# Side-chain swaps in a minibinder against a Nitrospinota peroxidase

The target is a peroxidase from Nitrospinota.

Target sequence: MKENRMPRIEPVEIDQASPRVKNLYREVENNLGTVPNMIRTMAHAPVVAEAYVSFWNLIGQGVLPATLREQISLYVAESNGCTYCVSAHCAISKASGLRDEEVRDGRLGQSPNAKTNSALKFVGRILETRGKVTTQEVTAVRNAGYTDEEITEIIALVAFVIFSNYFNNATGTVNDFPKAGALATN

Starting binder: MSEEEEREKDRKYYRFVLHLYFRVARADEEQLEEIKKEVREKLPPEDAEKLIEIFEKAYREFQEEKRRRQ

The two are predicted to dock like this:
């Protein structure tokens, strides 16, 4: 099996990047410690890369715990078959202290924690219905203990992760994270 | 500690860990030792050693992946 494929859109290299893109790469490296291939590919359209980075930074300042954000990201990425995104979020989750079982559960859209599990079920419904969830489904996640602020952030995060999934799937972004193992779904 | 103070502490820790983790992805052995030293300087000993174990495991995984791609 080939581990390294040619992408459909090549990343923008720093030595060929405009000053605007160079400044963005510096910001990303300062905050993240690297400039992922996804960002380098988005940088062909600097506003796209800037919008992504801005959204990532702002959602991280919200009310959802980082562990829940990673669990949602794993589930959405797995559901959309984005192996780049699954690999990235598996790596980030493990760095953040999630155990292998917690990572696997996130990828499956489940959790032994009842409150977390309710959020993931809601995420699953957003994915299945393309956002057309019912009043009862919103009420259920609220009754599980999520505020409207938290629910708003969950909905936004789902769409944000989909953006990454579609971008990487469409461009064939070369994976720069440890490859996530196959999920035993059966 | 208030809910907001707990959230801000979590945000700072998450950014710190994430930044270093991706440096581990690009690291050689000497750079990994520098990262471990930084972790030990910035965190209480028990927390530092837990994080270092995570980074050492990640380093081995990144090195294995690099060998497979050669």
């Amino acid at each position: 099996m080939k581990e390294n494929r040619m992408p459909r859109i090549e990343p923008v290299e720093i030595d060929q990047a405009s000053p605007r893109v160079k400044n963005l790469y510096r910001e990303v490296e300062n905050n993240l410690g690297t400039v992922p291939n996804m960002i380098r590919t988005m940088a062909h359209a600097p506003v796209v890369a800037e919008a992504y980075v801005s959204f990532w930074n702002l959602i991280g300042q919200g009310v959802l715990p980082a562990t829940l954000r990673e669990q949602i990201s794993l589930y959405v990425a797995e559901s959309n078959g984005c192996t780049y995104c699954v690999s990235a979020h598996c790596a980030i989750s493990k760095a953040s202290g999630l155990r292998d079982e917690e990572v696997r559960d996130g990828r499956l859209g489940q959790s032994p924690n009842a409150k977390t599990n309710s959020a993931l079920k809601f995420v699953g419904r957003i994915l299945e219905t393309r956002g057309k969830v019912t009043t009862q489904e919103v009420t259920a996640v609220r009754n599980a203990g999520y505020t409207d602020e938290e629910i708003t952030e969950i909905i936004a995060l789902v769409a944000f992760v989909i953006f990454s999934n579609y971008f990487n799937n469409a461009t064939g972004t070369v994976n720069d994270f440890p490859k996530a193992g196959a999920l035993a779904t059966n | 500690m208030s809910e907001e103070e707990e959230r801000e502490k979590d945000r700072k820790y998450y950014r710190f860990v994430l930044h270093l983790y991706f440096r581990v992805a690009r690291a050689d052995e000497e750079q990994l030792e520098e990262i471990k030293k930084e972790v030990r300087e910035k965190l209480p000993p028990e927390d530092a050693e837990k994080l270092i174990e995570i980074f050492e495991k990640a380093y081995r995984e990144f090195q294995e992946e690099k060998r497979r791609r050669q």

All structures and effects on binding here are a prediction model's presumably reasonable guesses, not measurements.

## 1. R26K+R69Y

With R26K+R69Y, the binder is predicted to bind about as tightly as the starting design, which remains the parent. Lysine keeps the salt bridge to target E29 and trades a hydrogen bond to the G33 backbone for contact with T34, so a positive charge may suffice here. In binder helix 3, Y69 rests against target R5, whereas arginine bonded to the N175 backbone.

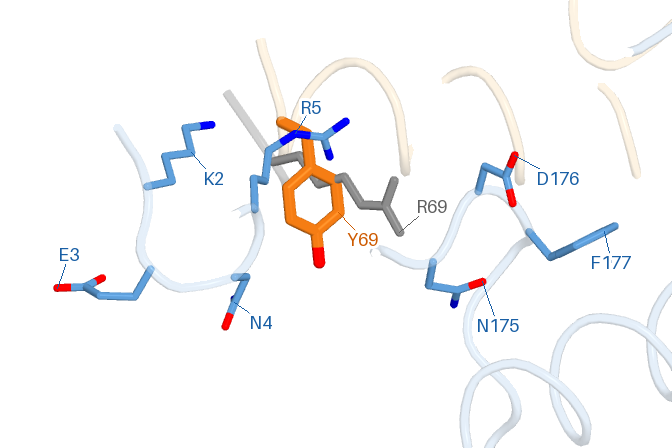
R69Y near target R5 and N175, with the old side chain in gray, the new one in orange and target residues in blue. Each close-up shows one of several predicted models, with close polar atoms joined by dashes; a bond that most other predictions lack is treated as absent in the text.

## 2. Y21I

Y21I is predicted to bind far more tightly, and this design becomes the parent. In binder helix 1, isoleucine keeps tyrosine's contacts with target A91 and A95 and also reaches F177. A compact, branched side chain probably fits this nonpolar patch better than a long phenol. Elsewhere, binder D10 gains a hydrogen bond to the target's A66 backbone, while binder R26 loses its salt bridge to E29.

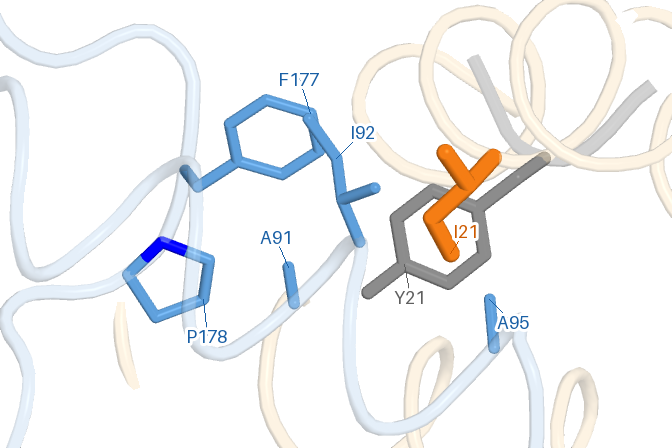
Y21I beside target A91, I92, A95 and F177.

## 3. F22V+R23Y

The F22V+R23Y design is predicted to bind far more weakly. In the parent's helix 1, F22 lies against target L32, T34, P36 and F177, and R23 touches target G33. The variant cannot be placed reliably, so there are no new contacts to read. Valine may be too small to cover the ring's patch, but either swap could be responsible.

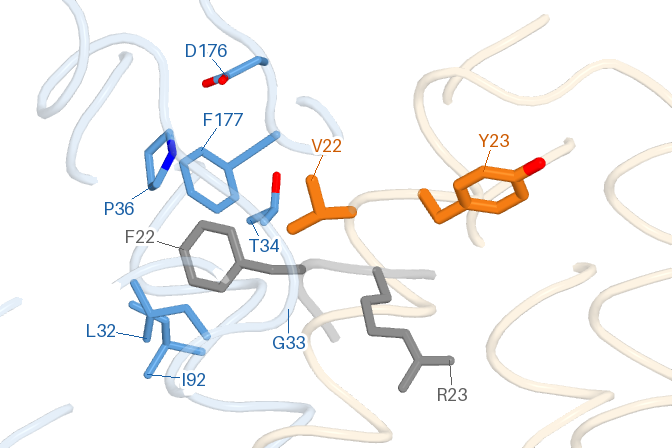
F22V+R23Y with target L32, G33, T34, P36 and F177.

## 4. R7V+V17A

R7V+V17A is expected to bind much more weakly than the parent. Before the swaps, binder R7 leans on target V63 and binder V17 on target A95; afterwards, no dependable arrangement emerges. Shortening both side chains plausibly removes support from helix 1, though their effects cannot be separated.

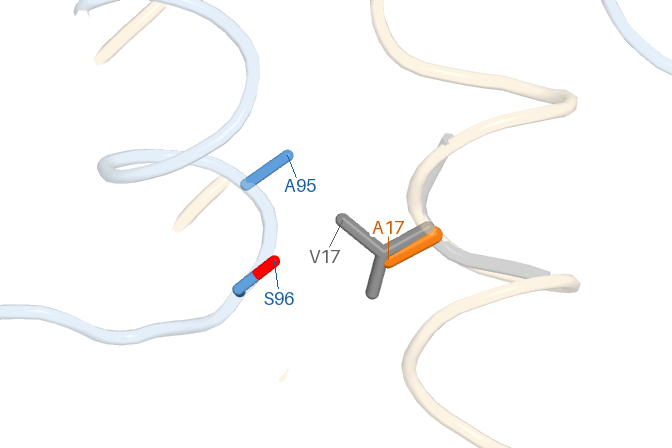
V17A next to target A95 and S96.

## 5. F22H+R69Q

F22H+R69Q leaves predicted binding essentially unchanged, and the parent stays. Histidine retains phenylalanine's contacts with target L32, T34 and F177 but loses P36, suggesting that a smaller, more polar ring can serve here. Near the binder's C terminus, arginine's contact with target N4 gives way to a glutamine that only grazes target K2.

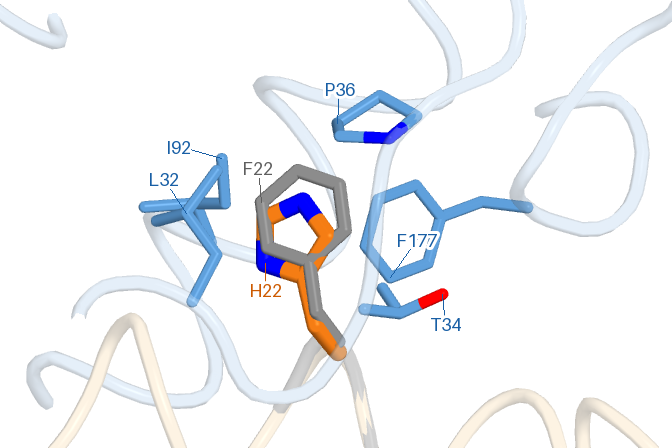
F22H among target L32, T34, P36 and F177.

## 6. H19K

On its own, H19K is predicted to bind about as tightly as the parent and is not kept. Histidine hydrogen-bonds to the target backbone at N31 and G33, whereas lysine simply lies along L32 and G33. Those bonds appear dispensable in this setting, as does the lost contact between binder R23 and target G33.

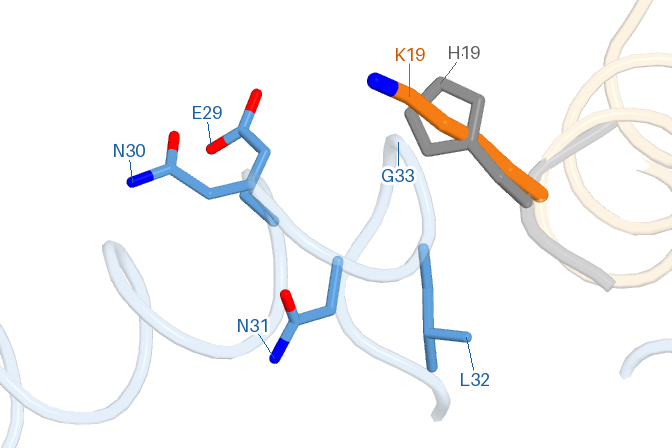
H19K alongside the target stretch from E29 to G33.

## 7. R26L+E61W

The binder carrying R26L+E61W is predicted to bind far more weakly. The parent's R26 forms a hydrogen bond with target T34 and a salt bridge with D176; leucine still touches T34 but can make neither. In helix 3, tryptophan settles against target P178, which glutamate only brushed. Losing arginine's polar interactions is a plausible cost, although the bulky tryptophan may contribute.

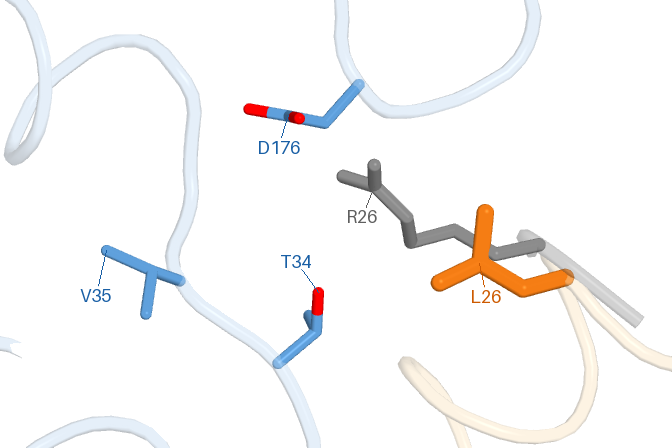
R26L with target T34, V35 and D176.

## 8. D10I+R26S

D10I+R26S is computed to bind far more weakly. Binder D10 loses its hydrogen bond to the target's A66 backbone, binder R26 loses target T34 and D176, and neither replacement finds a lasting partner. Binder R7, L18 and F62 shed contacts too. Removing polar anchors toward both ends of helix 1 may loosen the whole interface.

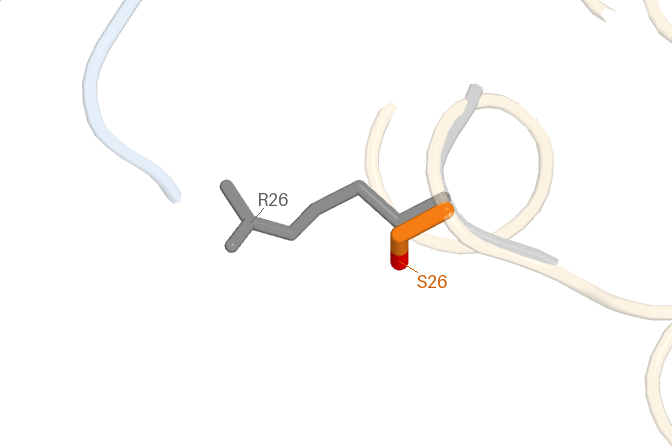
R26S, with the old binder laid onto the new pose and no target residue near enough to draw.

## 9. I54V

I54V makes no appreciable difference to predicted binding, so the parent is retained. Isoleucine in binder helix 3 touches target A95, and valine touches both K94 and A95. Both are nonpolar and beta-branched, which may explain why they are interchangeable here.

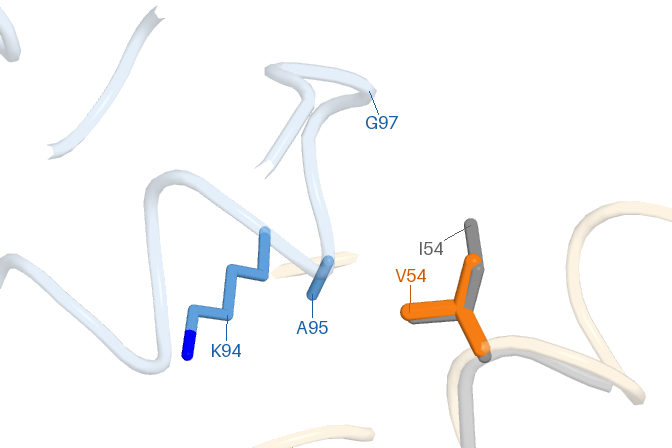
I54V beside target K94, A95 and G97.

## 10. L18V+F22H

The L18V+F22H design is predicted to bind more tightly and becomes the parent, with Y21I carried along. Binder V18 keeps leucine's contact with target W56 but gives up L32 and I92. Binder H22 stays against target L32 and F177 while leaving T34 and P36.

Both positions lose contacts, so their packing does not explain the gain, although binder H19 adds a hydrogen bond to the target's N30 backbone. The neutral result with F22H in design 5 hints at a role for V18, but L18V is never tested alone.

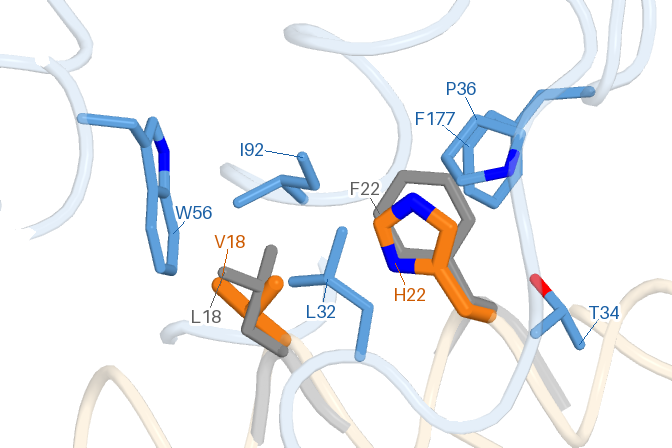
L18V+F22H with target L32, W56, I92 and F177.

## 11. K9Y

With K9Y, the design is expected to bind much as the parent does, and the swap is left behind. Neither lysine nor tyrosine at this helix 1 position engages the target consistently, so the change of chemistry probably has little to act on.

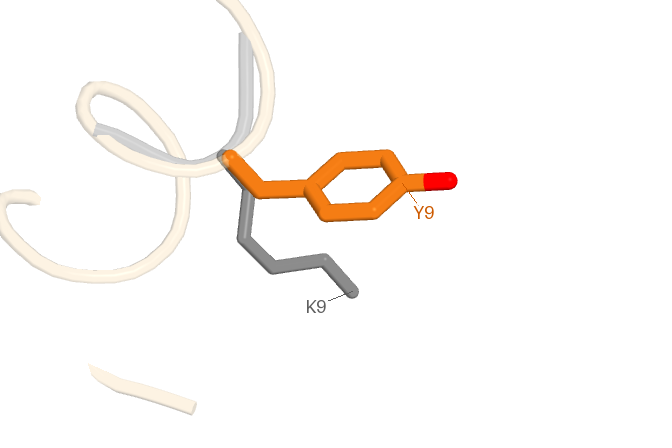
K9Y, with no target residue close enough to be shown.

## 12. E61L

E61L is predicted to bind more weakly. Glutamate and leucine alike only skim target P178, so the local contacts offer no explanation. Binder R69 loses contact with target E3, but that also happens without penalty in design 11. This helix 3 position may prefer a polar side chain, which would also fit the result with E61W in design 7.

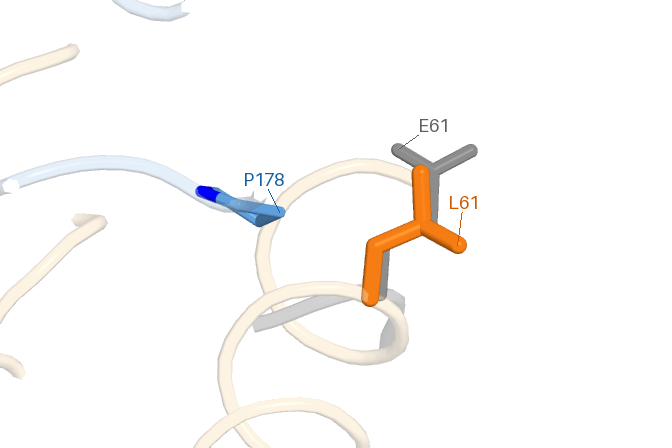
E61L near target P178.

## 13. V17A+H19K

Combining V17A+H19K gives a design predicted to bind far more weakly. Alanine still touches target A95. Lysine keeps histidine's hydrogen bond to the target's N30 backbone but loses those to N31 and G33, and binder I21 loses contact with target F177. Since H19K alone is neutral on an earlier parent, suspicion falls on the smaller side chain at 17, or on the combination.

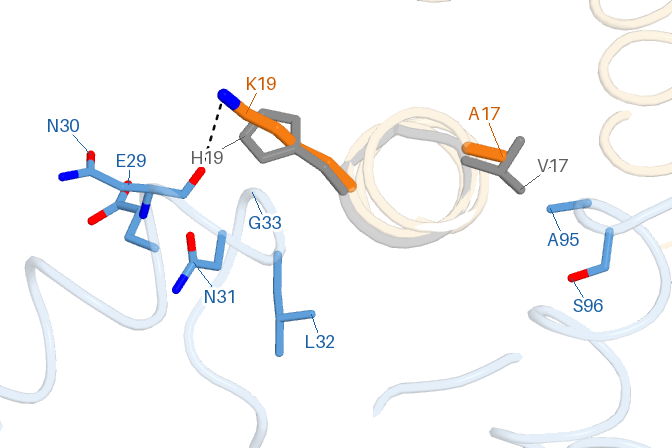
V17A+H19K with target A95, S96 and the stretch from E29 to G33.

## 14. I54L+E65P

I54L+E65P is modelled as binding much more weakly. Leucine preserves isoleucine's contact with target A95, while proline loses glutamate's marginal contact with target K179. Such small changes hardly account for the outcome. Proline lacks a backbone NH and could disrupt binder helix 3, although leucine's different shape cannot be ruled out.

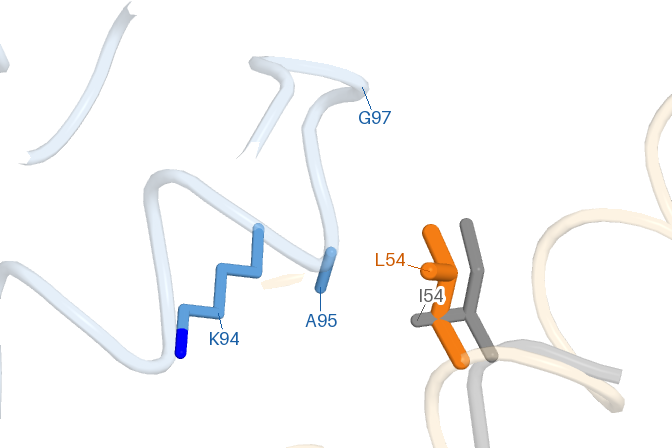
I54L next to target K94, A95 and G97.

## 15. R11E+R23G

For R11E+R23G, the prediction is far weaker binding. The parent's R11 hydrogen-bonds to the target backbone at Q61 and G62, and its R23 touches target G33; the variant has no well-defined position on the target. Glutamate cannot replace arginine as a hydrogen-bond donor, and glycine tends to destabilize helices, so either swap could be costly.

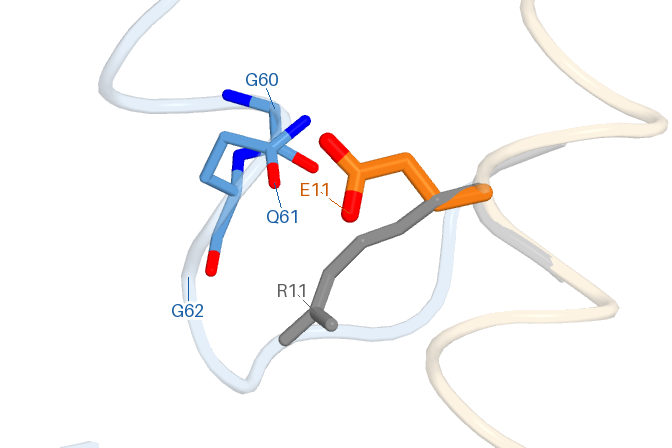
R11E near target G60, Q61 and G62, with the variant laid onto the parent's pose.

## 16. I54V+F62L

I54V+F62L is predicted to bind more tightly, and both swaps pass into the new parent. Valine again adds target K94 to the A95 contact, while leucine sits against target F177 and P178 just as phenylalanine did. In helix 1, binder V17 gains target S96 and binder H22 gains target P36.

Because I54V alone is neutral on an earlier parent, the benefit probably comes from F62L or the pairing. Less bulk on helix 3 may let the binder settle more snugly.

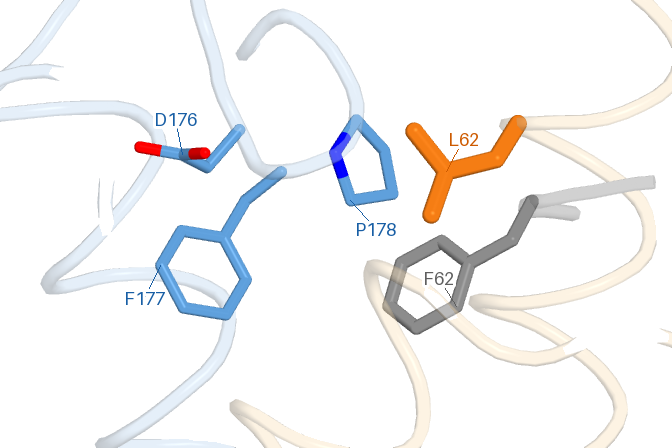
F62L beside target D176, F177 and P178.

## 17. R11Y+V17N

The R11Y+V17N design is expected to bind far more weakly. In the parent, R11 bonds to the target's Q61 and G62 backbone and V17 rests on target A95 and S96. The variant's placement is too uncertain to assign contacts. Tyrosine probably cannot reproduce arginine's bonding, and asparagine brings a polar amide to a largely nonpolar contact.

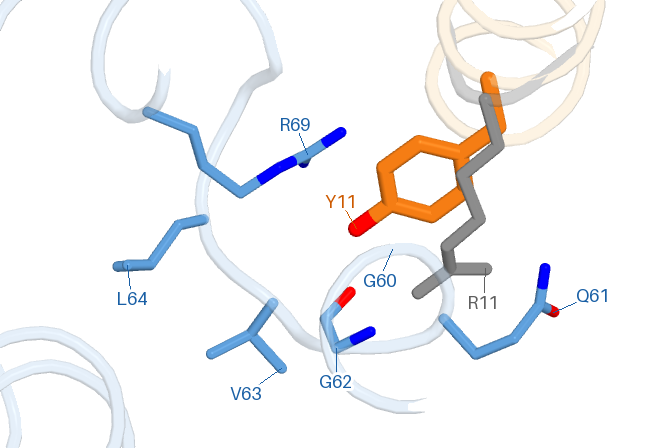
R11Y near target Q61, G62 and V63, with the variant superimposed on the parent's pose.

## 18. R7E+R15L

With R7E+R15L, the binder is predicted to bind much more weakly, and the parent stands. Its R7 lies against target V63, while its R15 rests on target W56 and hydrogen-bonds to N57. The variant finds no convincing fit. Leucine cannot make that bond and glutamate reverses the charge at 7, but which matters more is unresolved.

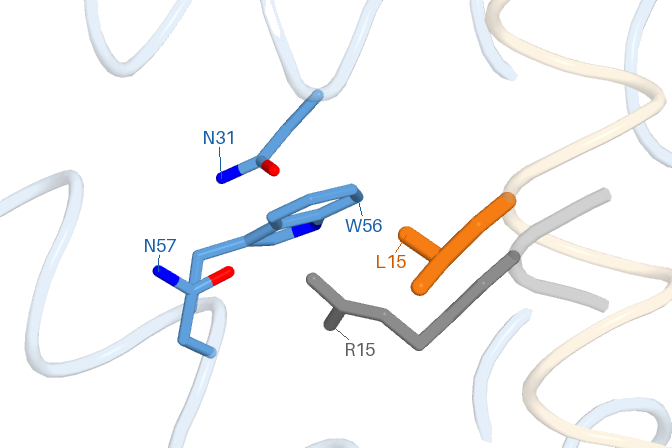
R15L with target N31, W56 and N57.

## The resulting binder and what the target wants

The best design overall is design 16, which carries L18V+Y21I+F22H+I54V+F62L and is predicted to bind far more tightly than the start.

Final binder: MSEEEEREKDRKYYRFVVHLIHRVARADEEQLEEIKKEVREKLPPEDAEKLIEVFEKAYRELQEEKRRRQ

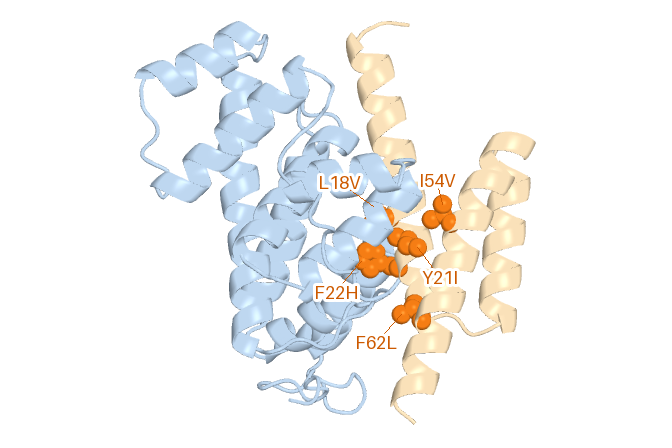
The whole final complex, with the target in pale blue, the binder in pale orange and side chains that differ from the start as orange spheres.

The predictions favor a binder whose helix 1 presents compact nonpolar side chains at the center of the interface. The clearest case is isoleucine at 21, against target A91, I92, A95 and F177. Around it, they favor valine at 17 against target A95 and S96, valine at 18 against target W56, and a ring at 22 against target L32 and F177. On helix 3, valine at 54 together with leucine at 62 suits the target surface formed by K94, A95, F177 and P178.

Polar side chains flank this center. Binder D10 and R11 bond to the target backbone, binder R15 to target N57, and binder R26 pairs with target D176 despite the nearby positive charge of target R40. The predictions favor keeping these, along with binder R7, though the evidence comes from paired swaps. Binder Y14, bonded to target E70, is untested, while positions 9 and 69 appear tolerant.

The swaps to avoid, by these predictions, are those that shrink V17 or make it polar, strip the positive charge from helix 1's interface arginines, or put a hydrophobic side chain at 61. Proline and glycine within the binder's helices are also suspect, although neither is tested alone.